A helical minibinder against an aminoglycoside phosphotransferase

The starting design, a 91-residue minibinder, lay with its third and fourth helices against a largely nonpolar patch of an aminoglycoside phosphotransferase from Bacillales. All structures and binding outcomes described here were computed, not measured.

Target sequence: MTLENINDPNQFARDLGAFLIEFQSIDASGGPLAGQHNFYRGGDIAVYDQESRDAIEQNEDTLNAPLLNEIWELALDSKWAENPVWVHGDIAPGNILVKNGELCAIIDFGILGVGDPSCDAAMAWTFFDDNSRKIFKAALNMDQETWNRARGWALWKALITYNWNKHSNKANAEESYKIINTIEGDYELEKTLK

Starting binder sequence: RLRKKYNLEEDREAIRFYRENGGDIDDLIDYVIDEYKDESGDDDLDDDDIKELAKDAVDQYPEDPDDLDDEDLQSVIAIVRPVLDALRILQ

The predicted pose of the binder on its target:
Amino acid sequence: MTLENINDPNQFARDLGAFLIEFQSIDASGGPLAGQHNFYRGGDIAVYDQESRDAIEQNEDTLNAPLLNEIWELALDSKWAENPVWVHGDIAPGNILVKNGELCAIIDFGILGVGDPSCDAAMAWTFFDDNSRKIFKAALNMDQETWNRARGWALWKALITYNWNKHSNKANAEESYKIINTIEGDYELEKTLK
Amino acid sequence: RLRKKYNLEEDREAIRFYRENGGDIDDLIDYVIDEYKDESGDDDLDDDDIKELAKDAVDQYPEDPDDLDDEDLQSVIAIVRPVLDALRILQ
Repeated sequence: MTLENINDPNQFARDLGAFLIEFQSIDASGGPLAGQHNFYRGGDIAVYDQESRDAIEQNEDTLNAPLLNEIWELALDSKWAENPVWVHGDIAPGNILVKNGELCAIIDFGILGVGDPSCDAAMAWTFFDDNSRKIFKAALNMDQETWNRARGWALWKALITYNWNKHSNKANAEESYKIINTIEGDYELEKTLK
Repeated sequence: RLRKKYNLEEDREAIRFYRENGGDIDDLIDYVIDEYKDESGDDDLDDDDIKELAKDAVDQYPEDPDDLDDEDLQSVIAIVRPVLDALRILQ
């Protein structure tokens, strides 16, 4: 794992957030809009609404369906209202290179597009702890609606991965289940701080 | 996909080079990289690394270069430039 050698997770969260903000500032004229070719990254997350609701319904015995539907509905309640920006589409530990314990490079631009940058923030729940997630959110300067959509992207992926693997690959299902719990816990904390 | 007017003259020159040199997508990518380096003055990036990342970004296009129209080629150019910009952010 390229990120296991990070010296300071809080500084890494600042550095990744700073990269993403600067990347999103690059002129997006002529960039490819979201579609099937890039798995709808930068597009409307509602294309995955049926998948997400089905995964929640099929797992009511192990998942908190009322809470997860509440989180998912918040992600559906808003759309990106600004001009399209560059979206990497696959910001994940496997596409991040670290040198001397610090962020060095971003790779694999194969699903690059323009649109809603919320999907590029999914590592907030898949990788960062509570402190580094807070720092990452601040570095991205995302409004609450965009943050709700980012959480939706993370939740959708964790749900479909859990549902797909729960009978055939217990290690992957357990990892996705931990991500779902992280999303729930972060959301509940967010509600108590209001 | 619609081409924005921004970069149209540069795009036309790059597409002309592509077609005059036998329709090789690698030559189009090289042309755009060279033009970017001339305009930015930045020689620090390894050309082979840039080319590999740019090829990954354009991999969604057909393998047969005869199937690429001018709009497709303009879209390839529009993808290569932000990859180059992204690599500079982290330098």

On helix 4, A86, I89 and L90 gathered around target F19, while A78, I79, P82 and D85 met target G30, P32, W86 and I26, respectively. Target F109 was flanked by A57, V83 and A86. Residues belong to the binder unless labelled as target, and the baseline is the best design at each point.

1. K4H/A86H/I89L changed a loop residue with no steady contact, the alanine against target F19, F23 and F109, and the isoleucine against target F19, E22 and F23. These changes lowered predicted affinity sharply, leaving no reliable pose. Histidine may have been too large among the phenylalanines, though its effect was not isolated.

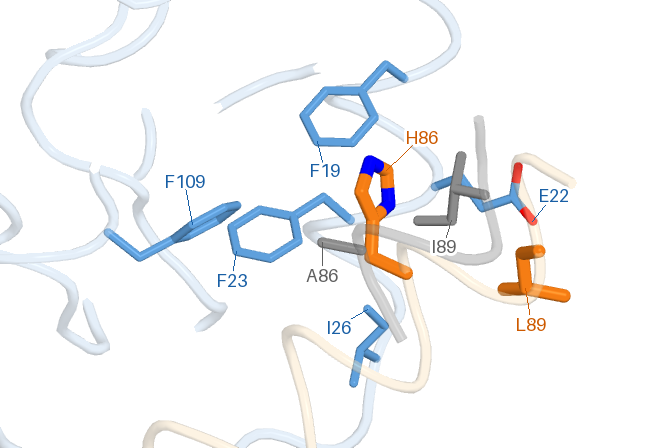
A86H/I89L laid onto the earlier pose near target F19, F23 and F109, with old side chains gray, new ones orange and target residues blue. These views use one predicted model apiece and draw its polar contacts as dashes; the text follows the consensus of the predictions, so the two can differ.

2. I89V shortened the side chain resting on target F19, E22 and F23. Carrying it, the binder was predicted to be far weaker than the baseline, and could not be placed with confidence. Valine keeps the branching but lacks one carbon, suggesting that this site needed isoleucine's full reach.

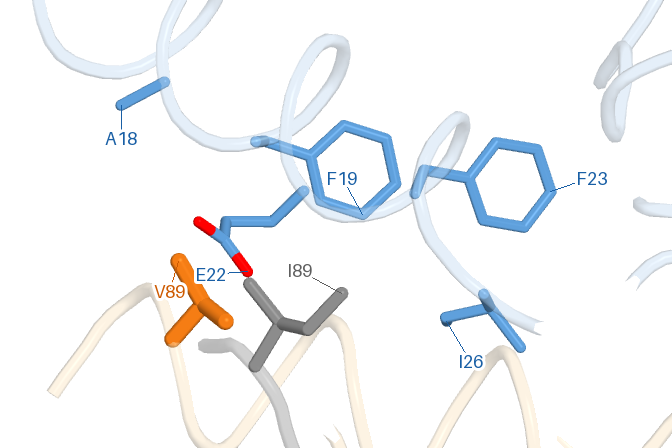
I89V with target F19, E22 and F23.

3. K4R/D85E altered the free loop lysine and the aspartate on target I26. The predicted verdict was a gain, and this became the baseline. R4 grazed target D27, E85 stayed on target I26, P82 added target F23 and I26, and I89 lost target F23. Glutamate's longer, more helix-friendly side chain or arginine's approach to an acid could have been responsible.

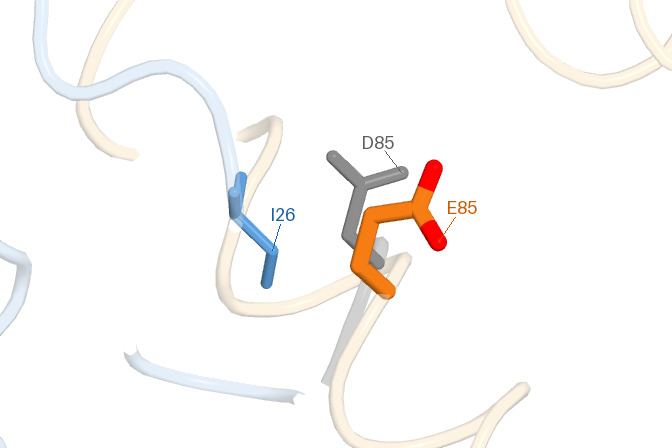
D85E beside target I26.

4. Q60Y/I89H replaced a helix 3 glutamine that brushed target P32, H37 and L112, and the isoleucine on target F19 and E22. Modelled affinity fell steeply, and no dependable pose emerged. A polar ring probably substituted poorly for isoleucine, and tyrosine may have crowded the target's loops.

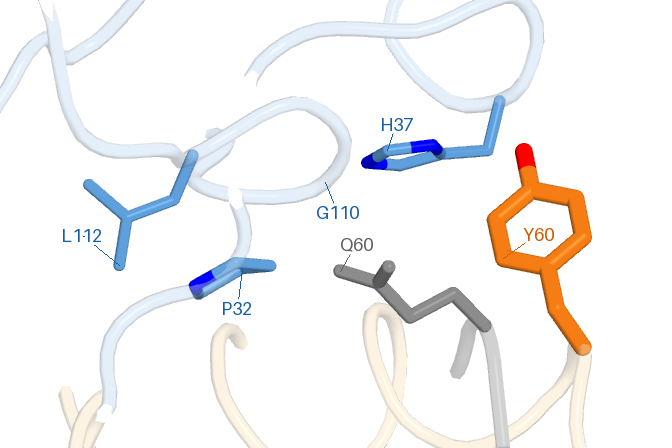
Q60Y laid onto the earlier pose near target P32, H37 and L112.

5. Y6F/D56S/A86E changed a loop tyrosine just reaching target D27, an aspartate close to the like-charged target D108, and the alanine among the target's phenylalanines. The variant was expected to bind much more weakly, with its placement unresolved. Burying a carboxylate against aromatic rings plausibly outweighed any relief of repulsion.

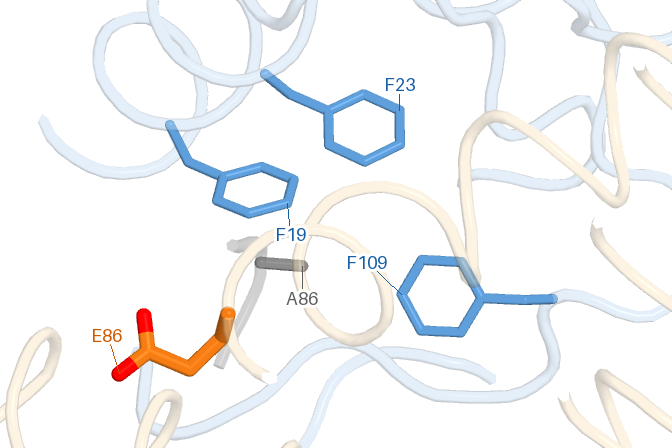
A86E laid onto the earlier pose near target F19, F23 and F109.

6. Y61V/E85I replaced a loop tyrosine lightly touching target P32 and the glutamate on target I26. The computed result was a large loss, without a trustworthy pose. Isoleucine would seem a natural partner for target I26, and the earlier contacts did not explain the outcome.

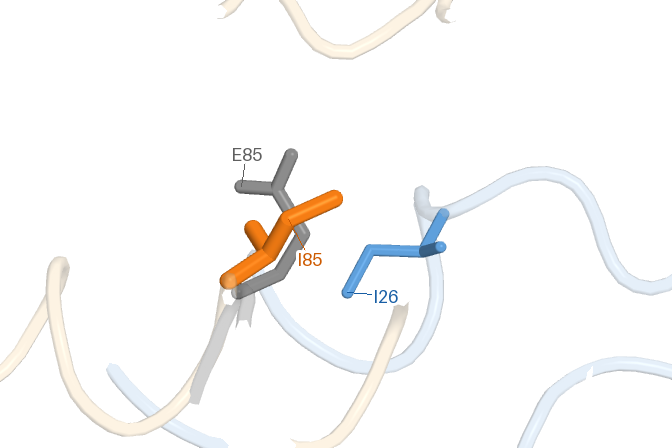
E85I beside target I26.

7. D56Y/Q60T changed the helix 3 residues near target D108 and target P32, H37 and L112. Predicted affinity dropped heavily, and the binder found no settled position. Although a like charge was removed, tyrosine's bulk or threonine's poor fit to a helix may have cost more.

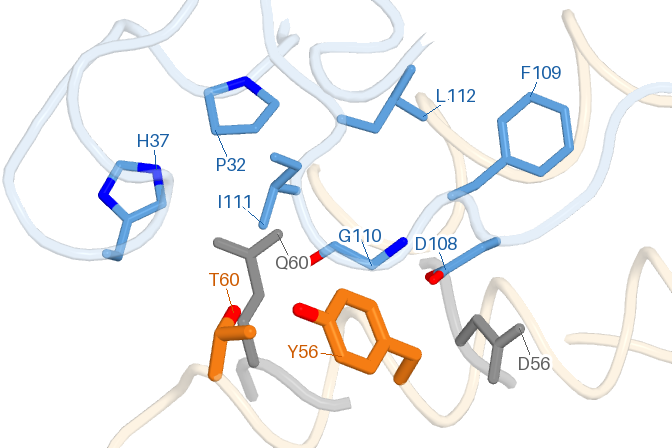
D56Y/Q60T laid onto the earlier pose near target H37, D108 and G110.

8. L53K/A78L/A86G altered residues lying against target I107 and F109, target G30, and the target's phenylalanines, respectively. The variant was modelled as a far weaker binder with no reliable pose. Each change was suspect: lysine brought charge to a nonpolar contact, leucine added bulk against backbone, and glycine removed a packing methyl group.

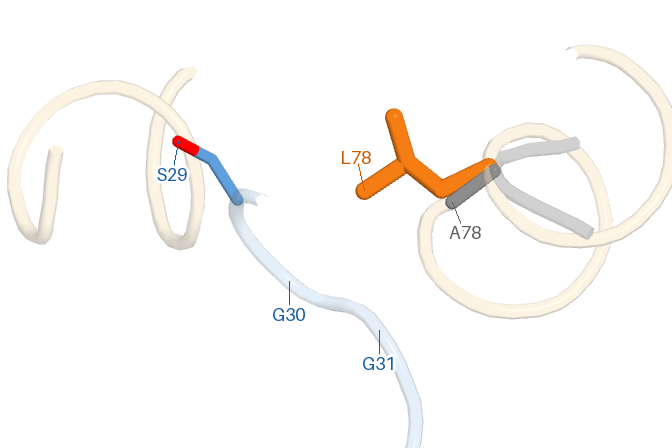
A78L near target S29, G30 and G31.

9. Q74R changed a helix 4 residue with no steady target contact. The predicted verdict was neutral, and the baseline stood. Arginine also stayed clear of the target, probably leaving its charge in solvent.

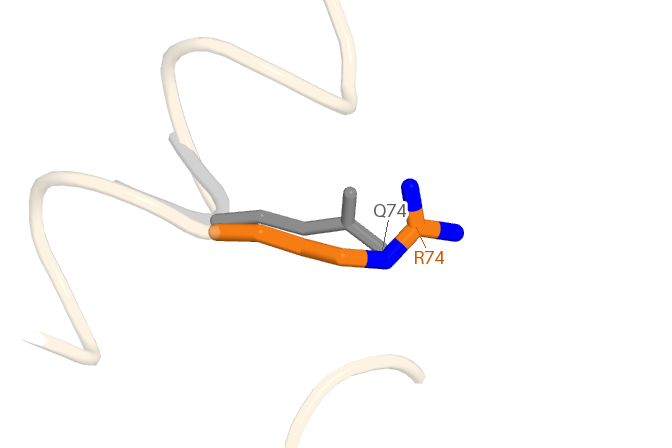
Q74R, with no target residue close enough to draw.

10. L53Y/E85I replaced the leucine on target I107 and F109 and the glutamate on target I26. The pair lowered predicted affinity. Y53 kept target I107 but lost target F109, perhaps because a rigid ring fitted less well than leucine. I85 still met target I26, suggesting that Y61V had contributed to the lost pose in variant 6.

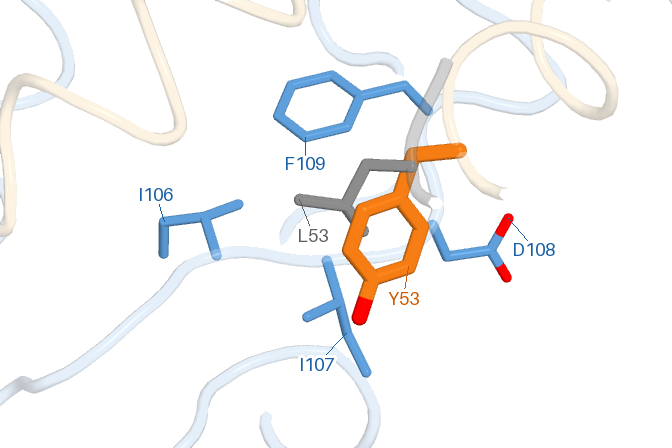
L53Y near target I107 and F109.

11. L53I/A86D changed the leucine on target I107 and F109 and the alanine on target F19, F23 and F109. Binding was expected to be much weaker, and the pose was uncertain. As with glutamate, an acid at 86 was probably costly to bury.

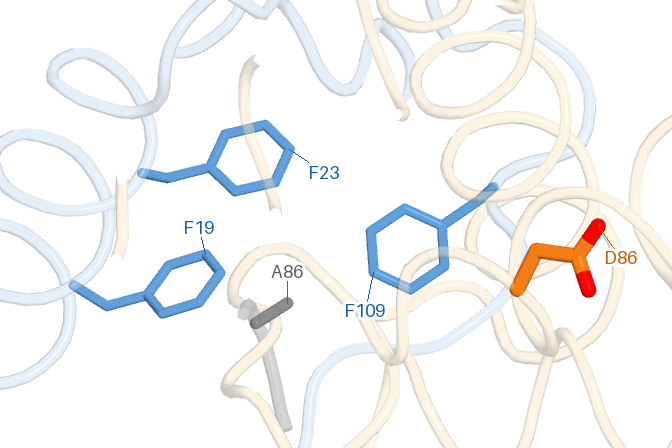
A86D laid onto the earlier pose near target F19, F23 and F109.

12. K5L/E85F/I89R altered a loop lysine skimming target D27, the glutamate on target I26, and the isoleucine on target F19 and E22. The prediction was a large loss, with no credible placement. Arginine might have paired with target E22, but isoleucine's nonpolar fit probably mattered more.

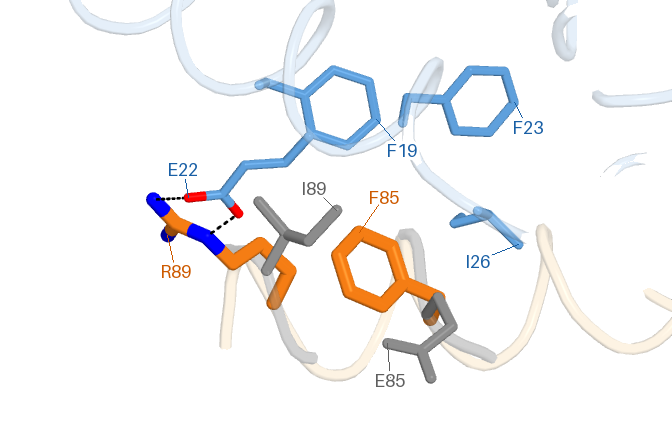
E85F/I89R near target F19, E22 and I26.

13. Q60S/P65L/Q74R changed the glutamine brushing target P32, H37 and L112, plus two residues without steady contacts. Predicted affinity rose greatly, making this the baseline. S60 nestled against target G110 and hydrogen-bonded to its backbone, P62 met target H37, and D56 no longer sat close to target D108. L65 and R74 made no steady contact. Q74R alone had been neutral, so serine's close approach was the likeliest cause, although P65L may have helped by reshaping its loop.

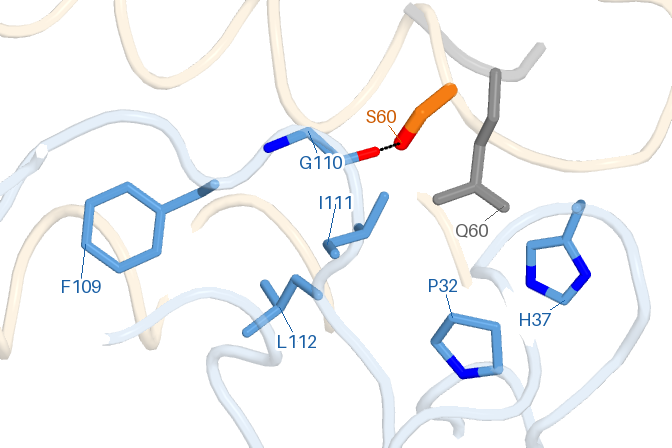
Q60S near target H37, F109 and G110.

14. L2F/E85D/A86L changed two residues on target I26 and the alanine among the target's phenylalanines. The variant was predicted to bind far more weakly and lacked a dependable pose. The starting design had accommodated D85, directing suspicion to the larger side chains. Position 86 apparently had little room even for a nonpolar residue.

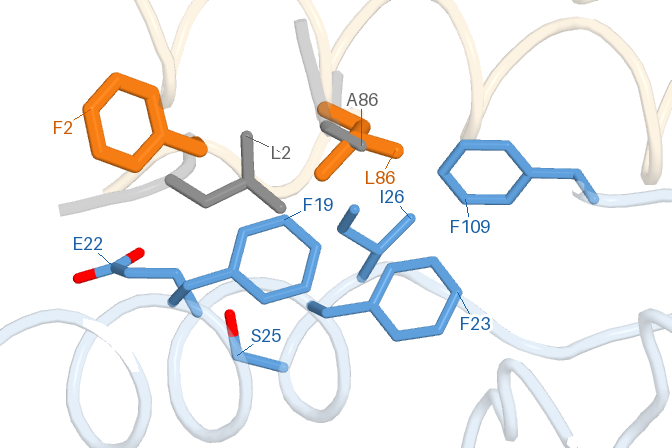
L2F/A86L near target F19, F23, I26 and F109.

15. D56E/S75A/L90R replaced an aspartate grazing target G110, a serine hydrogen-bonded to the backbone of target G30, and the leucine on target F19, L103, C104 and A105. The computed verdict was a large loss. E56 approached the like-charged target D108, and A75 lost the hydrogen bond. R90 kept leucine's partners and hydrogen-bonded to the backbone of target L103, which apparently could not offset the repulsion, the lost bond or its own charge in a nonpolar site.

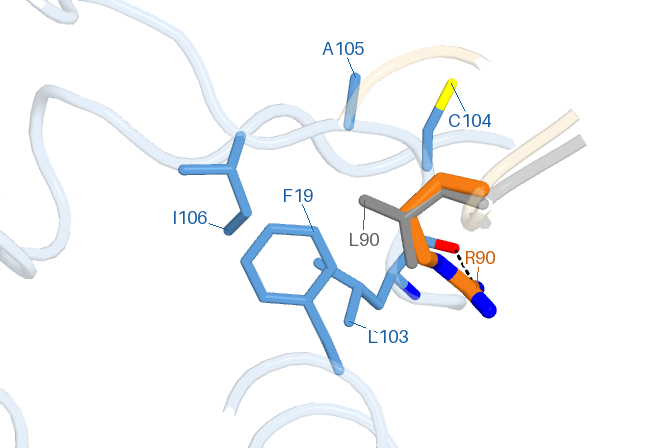
L90R near target F19, L103, C104 and A105.

16. P82A replaced a helix 4 proline lying against target F23, I26 and W86. It raised predicted affinity and was carried forward. A82 retained only target W86, but I89 regained target F23 and K5 settled on target D27. Alanine restores a backbone amide hydrogen, so a more regular helix may have seated its neighbours better.

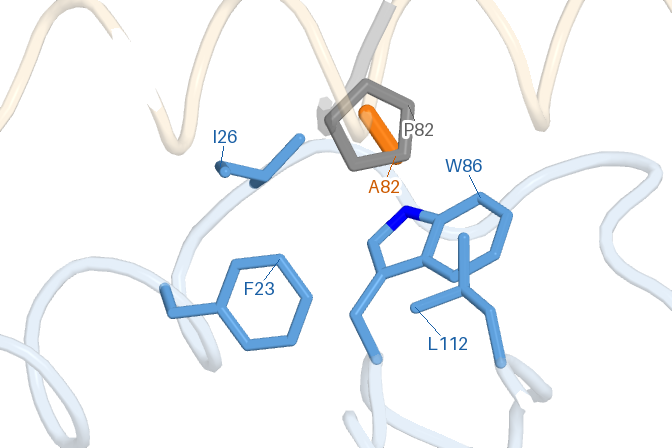
P82A near target F23, I26 and W86.

17. A14L/I79K/V80I changed the isoleucine on target P32 and two residues without steady contacts, in helices 1 and 4. Predicted binding was about the same, and the changes were not kept. K79 spanned target P32, W86 and L112, presumably using its aliphatic stem, while L14 and I80 stayed off the target. S75 gained target P32 and L90 gained target I106, but the S60 hydrogen bond and the K5 and P62 contacts were lost, so the effects may have cancelled.

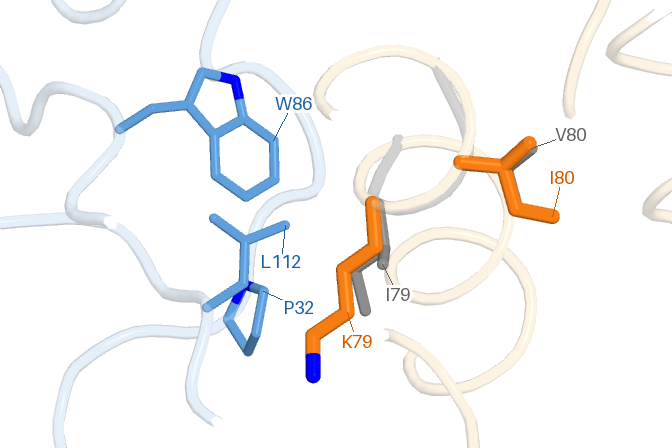
I79K/V80I near target P32, W86 and L112.

18. R12E reversed a helix 1 charge that had no steady target contact. The modelled verdict was neutral, and the baseline stood. E12 also stayed off the target. K5 lost target D27, suggesting that this contact mattered little.

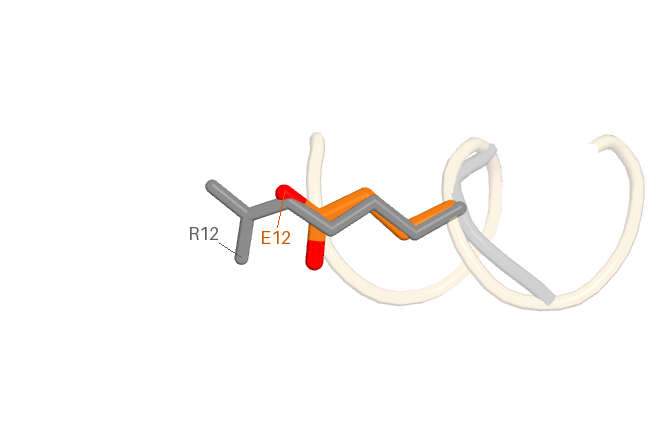
R12E, with no target residue close enough to draw.

The best design was variant 16, carrying K4R/Q60S/P65L/Q74R/P82A/D85E. It had a confidently modelled interface and was predicted to bind far better than the starting design.

Final binder sequence: RLRRKYNLEEDREAIRFYRENGGDIDDLIDYVIDEYKDESGDDDLDDDDIKELAKDAVDSYPEDLDDLDDEDLRSVIAIVRAVLEALRILQ

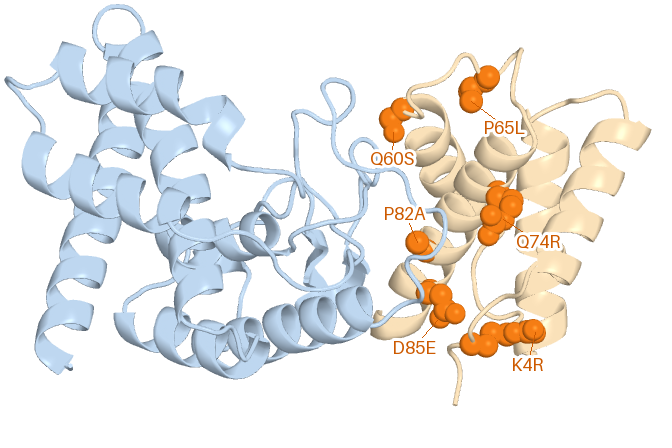
The final complex, with the target pale blue, the binder pale orange and side chains differing from the start as orange spheres.

The predictions favored a closely fitted, nonpolar helix 4 against target F19, F23 and F109: alanine at 86, isoleucine at 89 and leucine at 90, supported by A57 and V83. Every variant altering 86 or 89 lost its reliable pose, although only I89V was tested alone. Alanine was preferred to proline at 82, against target W86.

Around this core, the favored design placed small residues against the target's glycine-bearing loops, with S60 and S75 hydrogen-bonding to the backbone of target G110 and G30, and A78 lying on target G30. It kept leucine at 53 and glutamate at 85, while 12 and 74 tolerated charge changes. With the caution that most changes came in groups, the predictions argued against bulk or charge at 86, shortening or replacing I89, charge at 90, and extending an acid toward target D108.